The target was an archaeal ubiquitin-like domain-containing protein, or possibly one domain of it. Its site was a largely acidic surface where an exposed β-strand ran beside a helix, with hydrophobic side chains between them. The binder was a nanobody.

Target sequence: MPFRVKVRNAESGSTVDMELEQENTVEEIIEGAAGYWEKDAGAYVIRRGKKLLRGQQTVSEAGIQNNDELELIPDPEGGFSGPPY

Starting nanobody: QVQLQESGGGLVQPGGSLRLSCAASGFTVTDYYMYWVRQAPEKGLEWVSTIDPKGRMKYYKDSVKGRFTVSRDNAKNTLYLQMNSLKPEDAAQYYCARGDTPSGNFDYRGQGTQVTVSS

Folding the sequences together gives this model.
Amino acid sequence: MPFRVKVRNAESGSTVDMELEQENTVEEIIEGAAGYWEKDAGAYVIRRGKKLLRGQQTVSEAGIQNNDELELIPDPEGGFSGPPY
Amino acid sequence: QVQLQESGGGLVQPGGSLRLSCAASGFTVTDYYMYWVRQAPEKGLEWVSTIDPKGRMKYYKDSVKGRFTVSRDNAKNTLYLQMNSLKPEDAAQYYCARGDTPSGNFDYRGQGTQVTVSS
Repeated sequence: MPFRVKVRNAESGSTVDMELEQENTVEEIIEGAAGYWEKDAGAYVIRRGKKLLRGQQTVSEAGIQNNDELELIPDPEGGFSGPPY
Repeated sequence: QVQLQESGGGLVQPGGSLRLSCAASGFTVTDYYMYWVRQAPEKGLEWVSTIDPKGRMKYYKDSVKGRFTVSRDNAKNTLYLQMNSLKPEDAAQYYCARGDTPSGNFDYRGQGTQVTVSS
């Protein structure tokens, strides 16, 4: 069954509709959406409501529902997490 | 040589359906992002839909979501666009294209097929 989400680019406000499979991972959504706006996927995460989503959990495991609106946002941890020197 | 040949256009009434095909030669459709773009008279090209190389992720312009479905048949090296609930604003020359990103920046396109929607 087709699975659809709308992804908003938080920096520009632009949106794209993405059709996915249940086996797609959050990482794949980030890569696809970032690639759509020609951004470095490693610098971004998905926000669903109040939750930040990253990693290799599937759409199903992340609780993403058909017709959800997701946001592609800059990673609040800077994309390469680590203490300052 | 890379070639893309679109077909399946025609005249339909509003609310009607058409299925466009794009036969590709000179490359394998699973190696590229494939797109549908369209151009209405006196307008620029407008991206409509993308399918990724693996065929698992599909992207749609907001105004066509739920009405259009991109797909492909890898054995026939052919891309499709199923268009339902057609509106007068969908009337355009439709092109298939290939490229390297989801965003619809293509390096090759076909000659197009005309879709006309009239009451």

All structures were computed rather than measured, so every effect on binding is a prediction. Numbering is sequential along each chain and follows no antibody scheme.

At the start, the nanobody's Lys58 and Tyr60 paired backbone to backbone with Glu19 and Asp17 on the target's strand. Nearby, framework residues Asp62 and Lys65 formed salt bridges with target Lys6 and Asp17, respectively. CDR2 side chains reached across toward the helix, while CDR3 and framework Trp47 met its far end around target Tyr36.

## Step 1: Position 57

Tyrosine in place of Met57, in CDR2, had a strongly unfavorable predicted effect on binding. The methionine had rested against target Leu20 and Glu28, between strand and helix. The variant could not be placed reliably on the target, perhaps because a rigid aromatic ring was too bulky for that space. The starting sequence remained the working design.

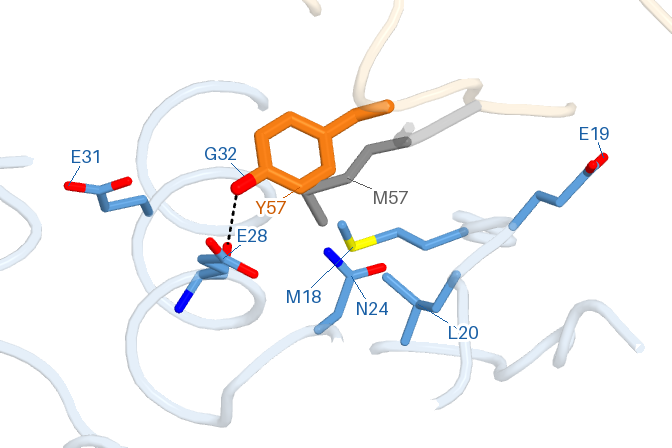
Tyrosine in place of Met57 near target Met18, Leu20 and Glu28, with the old side chain gray, the new one orange and target residues blue. Throughout, dashed lines are the polar contacts of just the one model drawn; only those that persist from model to model count as bonds in the text.

## Step 2: Positions 56, 58 and 102

With serine in place of Arg56, histidine in place of Lys58 and methionine in place of Pro102, predicted binding was far weaker than for the working design. In CDR2, Arg56 had formed salt bridges with target Glu21 and Glu28, and Lys58 with Glu19. In CDR3, Pro102 had lain against target Gly35 and Tyr36. No dependable pose emerged. Removing positive charge from beside these acids was a plausible cause, but the mutations could not be judged separately.

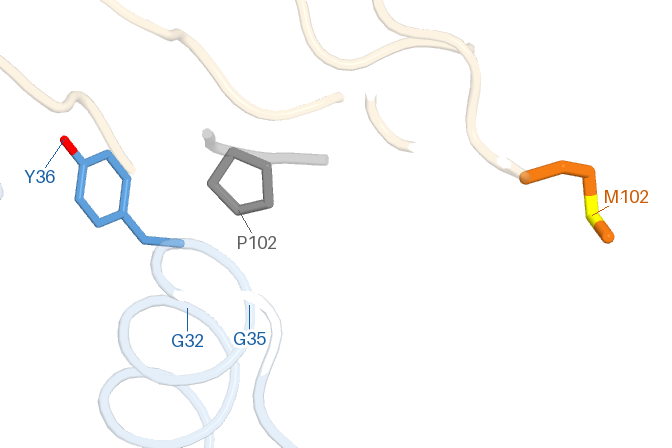
Methionine in place of Pro102, overlaid on the earlier pose beside target Gly32, Gly35 and Tyr36.

## Step 3: Position 56

With tryptophan in place of Arg56, computed affinity went down. The binding geometry became uncertain, but a neutral indole could not have reproduced arginine's salt bridges to target Glu21 and Glu28, which probably contributed to the loss.

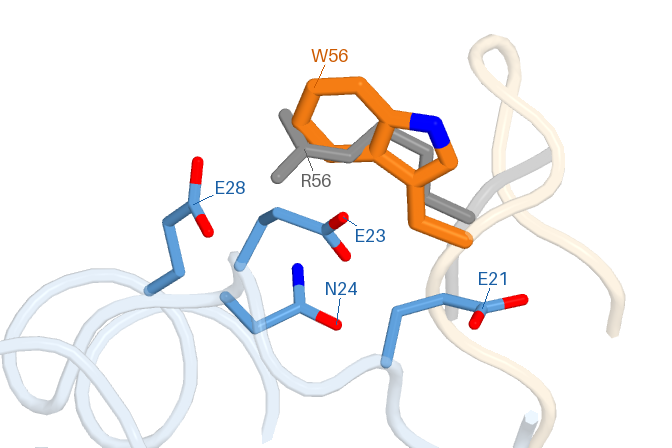
Tryptophan in place of Arg56, with target Glu21, Glu23, Asn24 and Glu28.

## Step 4: Position 58

Modeling suggested that, with threonine in place of Lys58, the binder lost much of its affinity. Lysine had engaged target Glu19 through backbone hydrogen bonding, packing and a salt bridge. A short, neutral side chain could not supply that charge pairing, and without a trustworthy pose the fate of the other contacts was unknown.

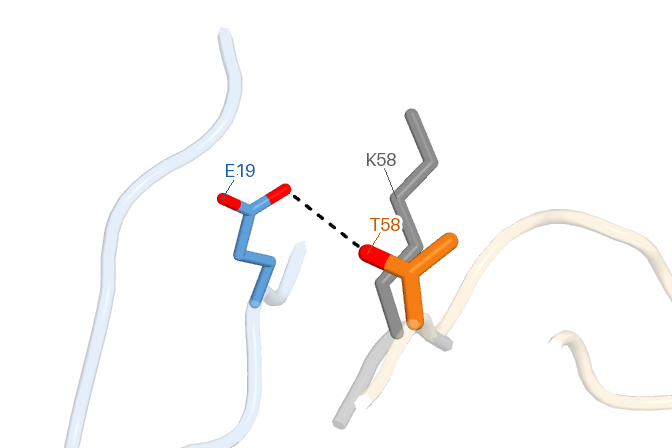
Threonine in place of Lys58, opposite target Glu19.

## Step 5: Position 102

Serine in place of Pro102 was expected to weaken the complex. Proline had covered target Gly35 and Tyr36 at the end of the helix, whereas the variant found no convincing placement. The ring may have provided both a nonpolar surface and a useful restraint on CDR3. The working design was still unchanged.

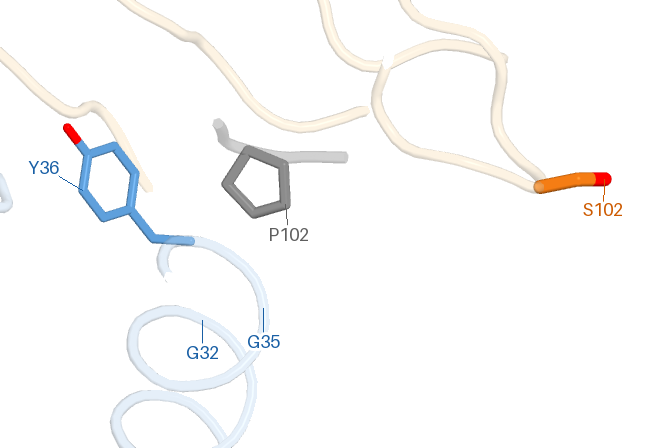
Serine in place of Pro102, overlaid on the earlier pose near target Gly32, Gly35 and Tyr36.

## Step 6: Position 57

For the variant with isoleucine in place of Met57, predicted affinity rose relative to the working design. Both side chains touched target Leu20 and Glu28, so the contacts alone did not explain the gain. The less flexible, β-branched isoleucine may have filled the space with a smaller cost in lost motion. The mutation was carried forward.

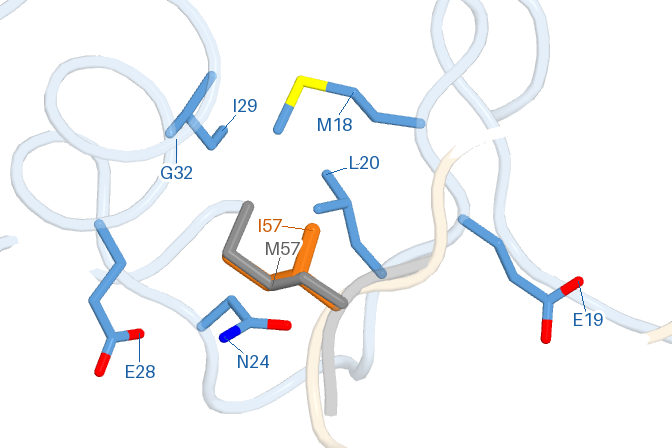
Isoleucine in place of Met57, among target Met18, Leu20, Glu28 and Ile29.

## Step 7: Position 57

Lysine in place of Ile57 was strongly unfavorable for modeled binding. Isoleucine's fit against target Leu20 and Glu28 gave way to an unresolved arrangement. Despite the acids nearby, this position probably required too much burial for a charged group, and isoleucine stayed.

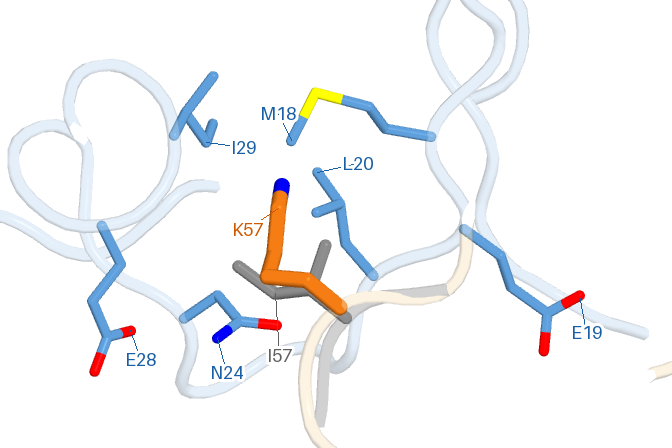
Lysine in place of Ile57, superimposed on the earlier pose with target Met18, Leu20 and Glu28.

## Step 8: Position 59

With leucine in place of Tyr59, in CDR2, predicted binding was weaker than for the working design. Leucine kept tyrosine's contacts with target Val16 and Met18 but touched Tyr36 instead of Gly32. Elsewhere, binder Arg56 lost target Glu21 and binder Ile57 lost Leu20, while framework Trp47 and Tyr60 gained contacts. This suggested that the nanobody shifted without a flat ring to lie over the helix glycine.

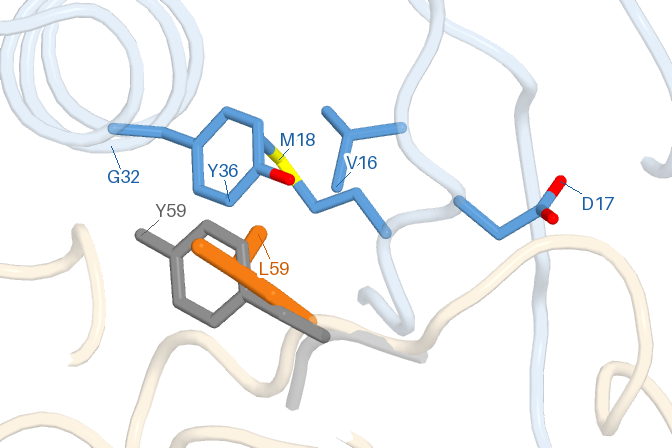
Leucine in place of Tyr59, with target Val16, Met18, Gly32 and Tyr36.

## Step 9: Positions 100, 103 and 105

Under the combination of asparagine in place of Asp100, aspartate in place of Ser103 and aspartate in place of Asn105, all in CDR3, computed affinity went down. Position 100 had no persistent target contact before or after. Ser103 and Asn105 had hydrogen-bonded to target Glu38, and their replacements put negative charges beside it. Repulsion was the likely penalty, even though position 103 still leaned on target Tyr36.

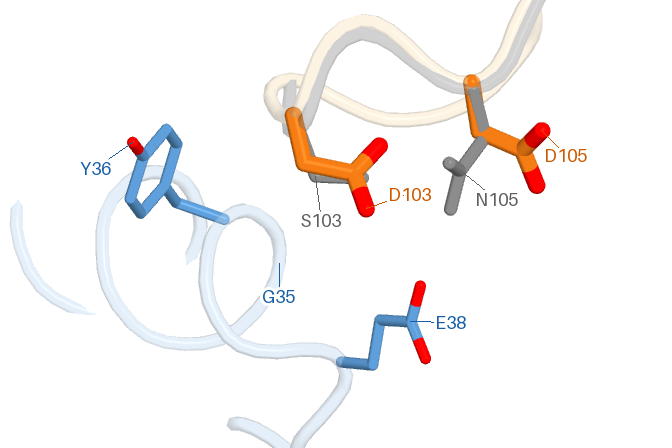
Aspartates in place of Ser103 and Asn105, near target Gly35, Tyr36 and Glu38.

## Step 10: Positions 56, 57 and 102

Modeling suggested that, with histidine in place of Arg56, leucine in place of Ile57 and asparagine in place of Pro102, the binder lost a great deal of affinity. The old residues had supplied salt bridges to target Glu21 and Glu28, and packing at Leu20 and along the helix. No reliable complex was obtained, and any of the mutations could have contributed.

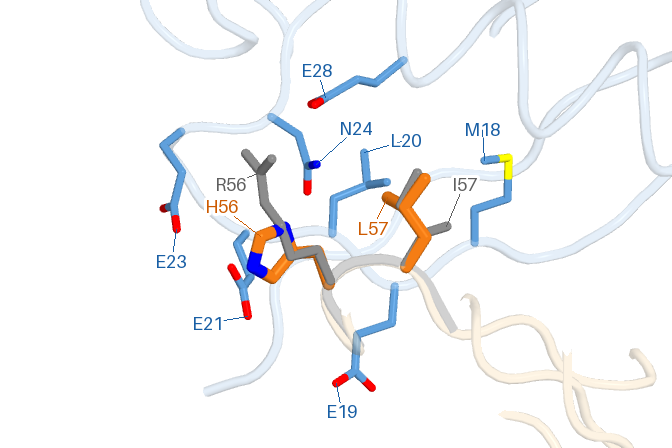
Histidine in place of Arg56 and leucine in place of Ile57, overlaid on the earlier pose near target Leu20, Glu21 and Glu28.

## Step 11: Position 58

Valine in place of Lys58 was expected to weaken the complex. It preserved the backbone hydrogen bonding and packing with target Glu19 but lost the salt bridge. New contacts from binder Tyr59 to target Tyr36 and from binder Tyr60 to target Glu19 did not compensate. Together with the threonine result, this pointed to the value of lysine's charge, without explaining why threonine fared worse.

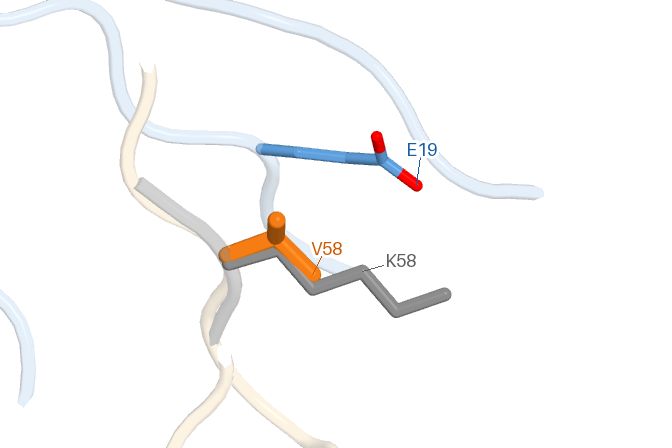
Valine in place of Lys58, beside target Glu19.

## Step 12: Position 103

For the variant with asparagine in place of Ser103, predicted affinity rose. Like serine, asparagine sat against target Tyr36 and hydrogen-bonded to Glu38, but it also bonded to the backbone of Tyr36. Binder Pro102 gained contact with target Gly32 as well. The longer, neutral amide seemed to reach both polar partners without the repulsion an aspartate would bring. It joined Ile57 in the working design.

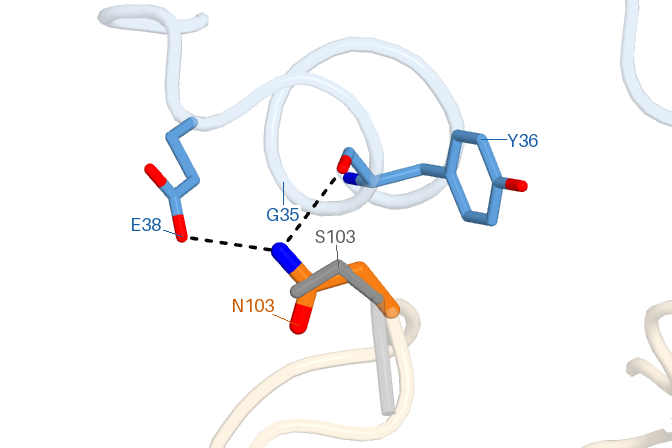
Asparagine in place of Ser103, with target Gly35, Tyr36 and Glu38.

## Step 13: Position 57

Leucine in place of Ile57, this time alone, had a strongly unfavorable predicted effect. Isoleucine had been nestled against target Leu20, Asn24 and Glu28, whereas leucine met only Met18. Binder Arg56 also lost its packing against target Glu21, as did binder Pro102 against Gly32. Because the two side chains are hydrophobic isomers, the position of the branch probably mattered. Isoleucine was retained.

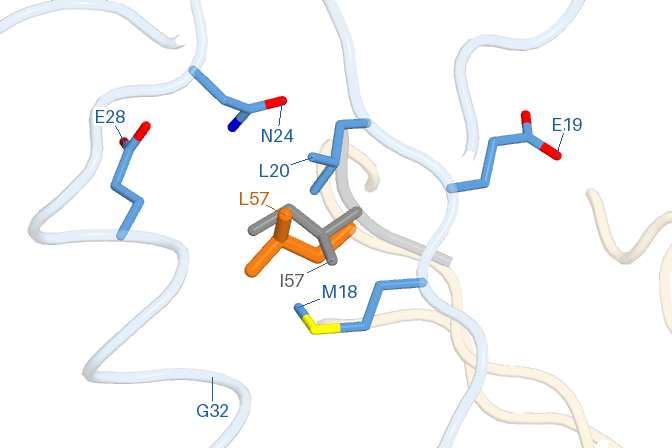
Leucine in place of Ile57, among target Met18, Leu20, Asn24 and Glu28.

## Step 14: Positions 55, 100 and 101

With alanine in place of Gly55 in CDR2, and tyrosine in place of Asp100 and isoleucine in place of Thr101 in CDR3, modeled binding was stronger than for the working design. Gly55 had only grazed target Glu21, while alanine lay against Glu28 and hydrogen-bonded through its backbone to Asn24. Thr101 had brushed target Gly35, while isoleucine packed against Glu38. Position 100 still made no lasting contact, although removing an acid may have suited this negative surface.

Binder Ile57 also reached target Met18, but Arg56 gave up its salt bridge to target Glu28, and binder Asn105 its hydrogen bond to Glu38. All three mutations were carried forward, and none could be credited individually.

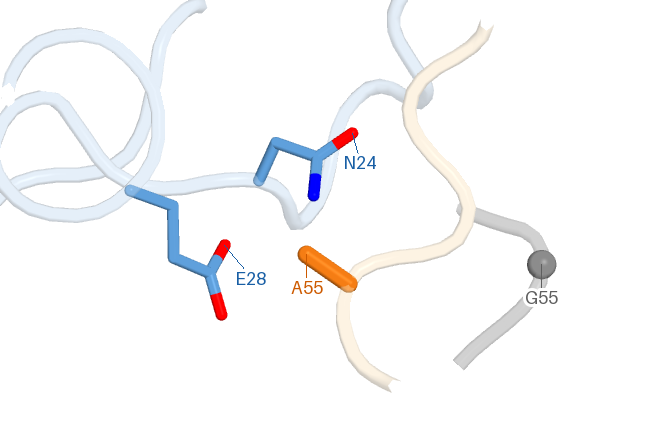
Alanine in place of Gly55 near target Asn24 and Glu28, with the old binder overlaid on the new pose.

## Step 15: Position 103

With phenylalanine in place of Asn103, computed affinity went down sharply. Asparagine had hydrogen-bonded to target Glu38 and the Tyr36 backbone, and the variant had no well-defined pose. The ring lacked hydrogen-bonding groups and may also have crowded the end of the helix.

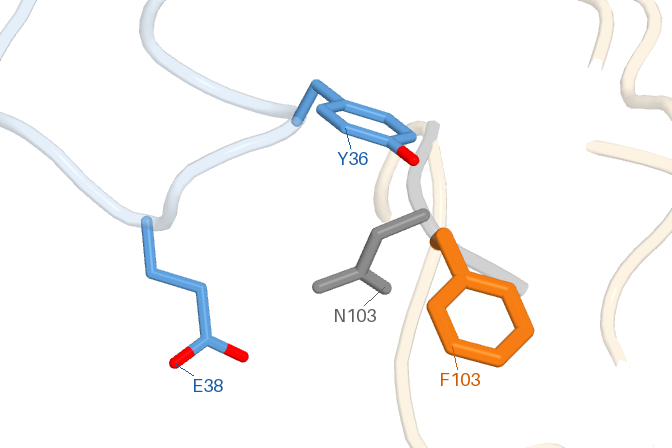
Phenylalanine in place of Asn103, beside target Tyr36 and Glu38.

## Step 16: Position 103

Modeling suggested that, with glycine in place of Asn103, the binder lost much of its affinity. The hydrogen bonds disappeared, leaving only glancing contact with target Gly35 and Tyr36. Since both a large and a minimal replacement fared badly, the amide's interactions seemed important, although extra loop flexibility could also have hurt. Asparagine stayed.

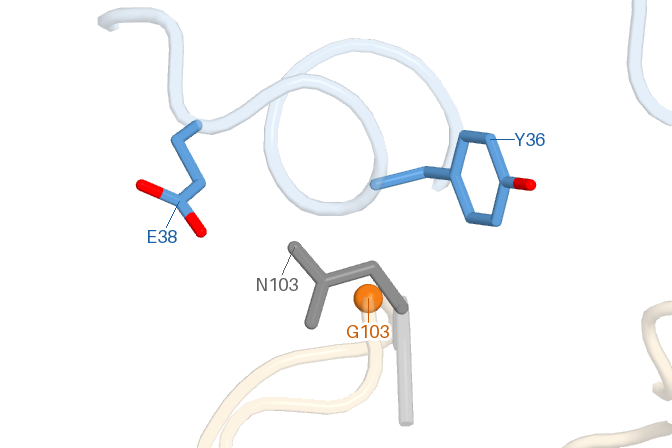
Glycine in place of Asn103, beside target Tyr36 and Glu38.

## Step 17: Position 59

Leucine in place of Tyr59, tried on the updated working design, was expected to weaken the complex. It again kept target Val16 and Met18 and exchanged Gly32 for Tyr36. The framework gained some contacts, but binder Asp62 lost its salt bridge to target Lys6, and binder Asn103 its bond to the Tyr36 backbone. Similar results in two backgrounds suggested that tyrosine helped seat the whole nanobody, and it was retained.

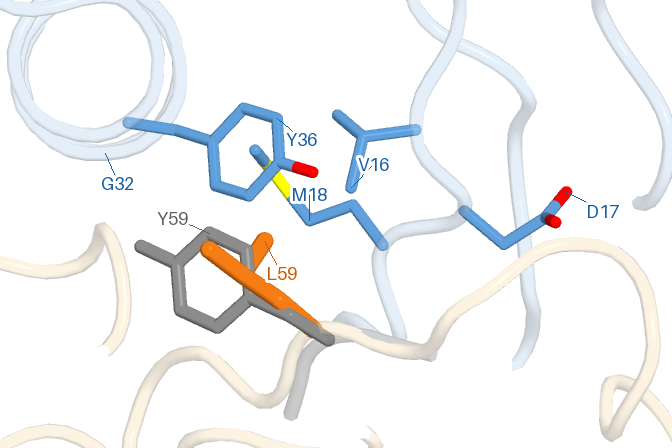
Leucine in place of Tyr59, near target Val16, Met18, Gly32 and Tyr36.

## The resulting design

The best design came from step 14 and was predicted to bind far better than the starting nanobody. Its new residues were Ala55, Ile57, Tyr100, Ile101 and Asn103.

Final sequence: QVQLQESGGGLVQPGGSLRLSCAASGFTVTDYYMYWVRQAPEKGLEWVSTIDPKARIKYYKDSVKGRFTVSRDNAKNTLYLQMNSLKPEDAAQYYCARGYIPNGNFDYRGQGTQVTVSS

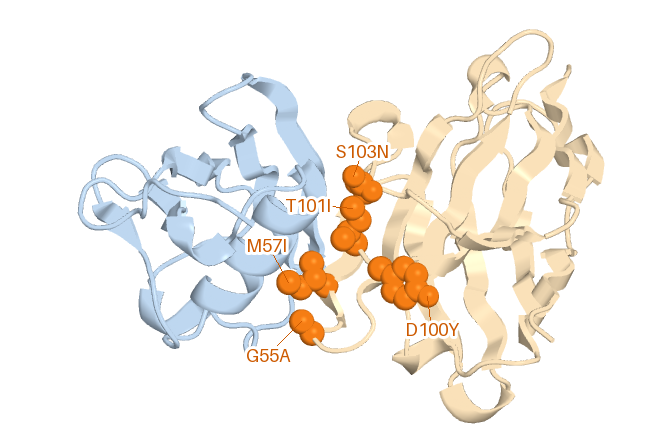
The whole final complex, with the target pale blue, the binder pale orange and side chains that differ from the start as orange spheres.

Along the target's acidic strand and the adjoining loop, the predictions favored backbone pairing supported by positive side chains, with binder Lys58 facing Glu19 and binder Arg56 facing Glu21. Framework Trp47, Tyr60, Asp62 and Lys65 also made contacts but were never varied.

Between strand and helix, they favored specific shapes: isoleucine at binder position 57 against target Leu20, and tyrosine at 59 spanning target Val16, Met18 and Gly32. At the helix end, they preferred proline at 102 and a neutral amide at 103 that could bond to target Glu38 and the Tyr36 backbone. Binder Ala55, Tyr100 and Ile101 were supported only as a set.

The predictions argued against removing the CDR2 positive charges, placing acids beside target Glu38, or stripping position 103 of its hydrogen bonds. They also disfavored tyrosine or lysine at 57, and leucine at either 57 or 59, where hydrophobicity alone appeared insufficient.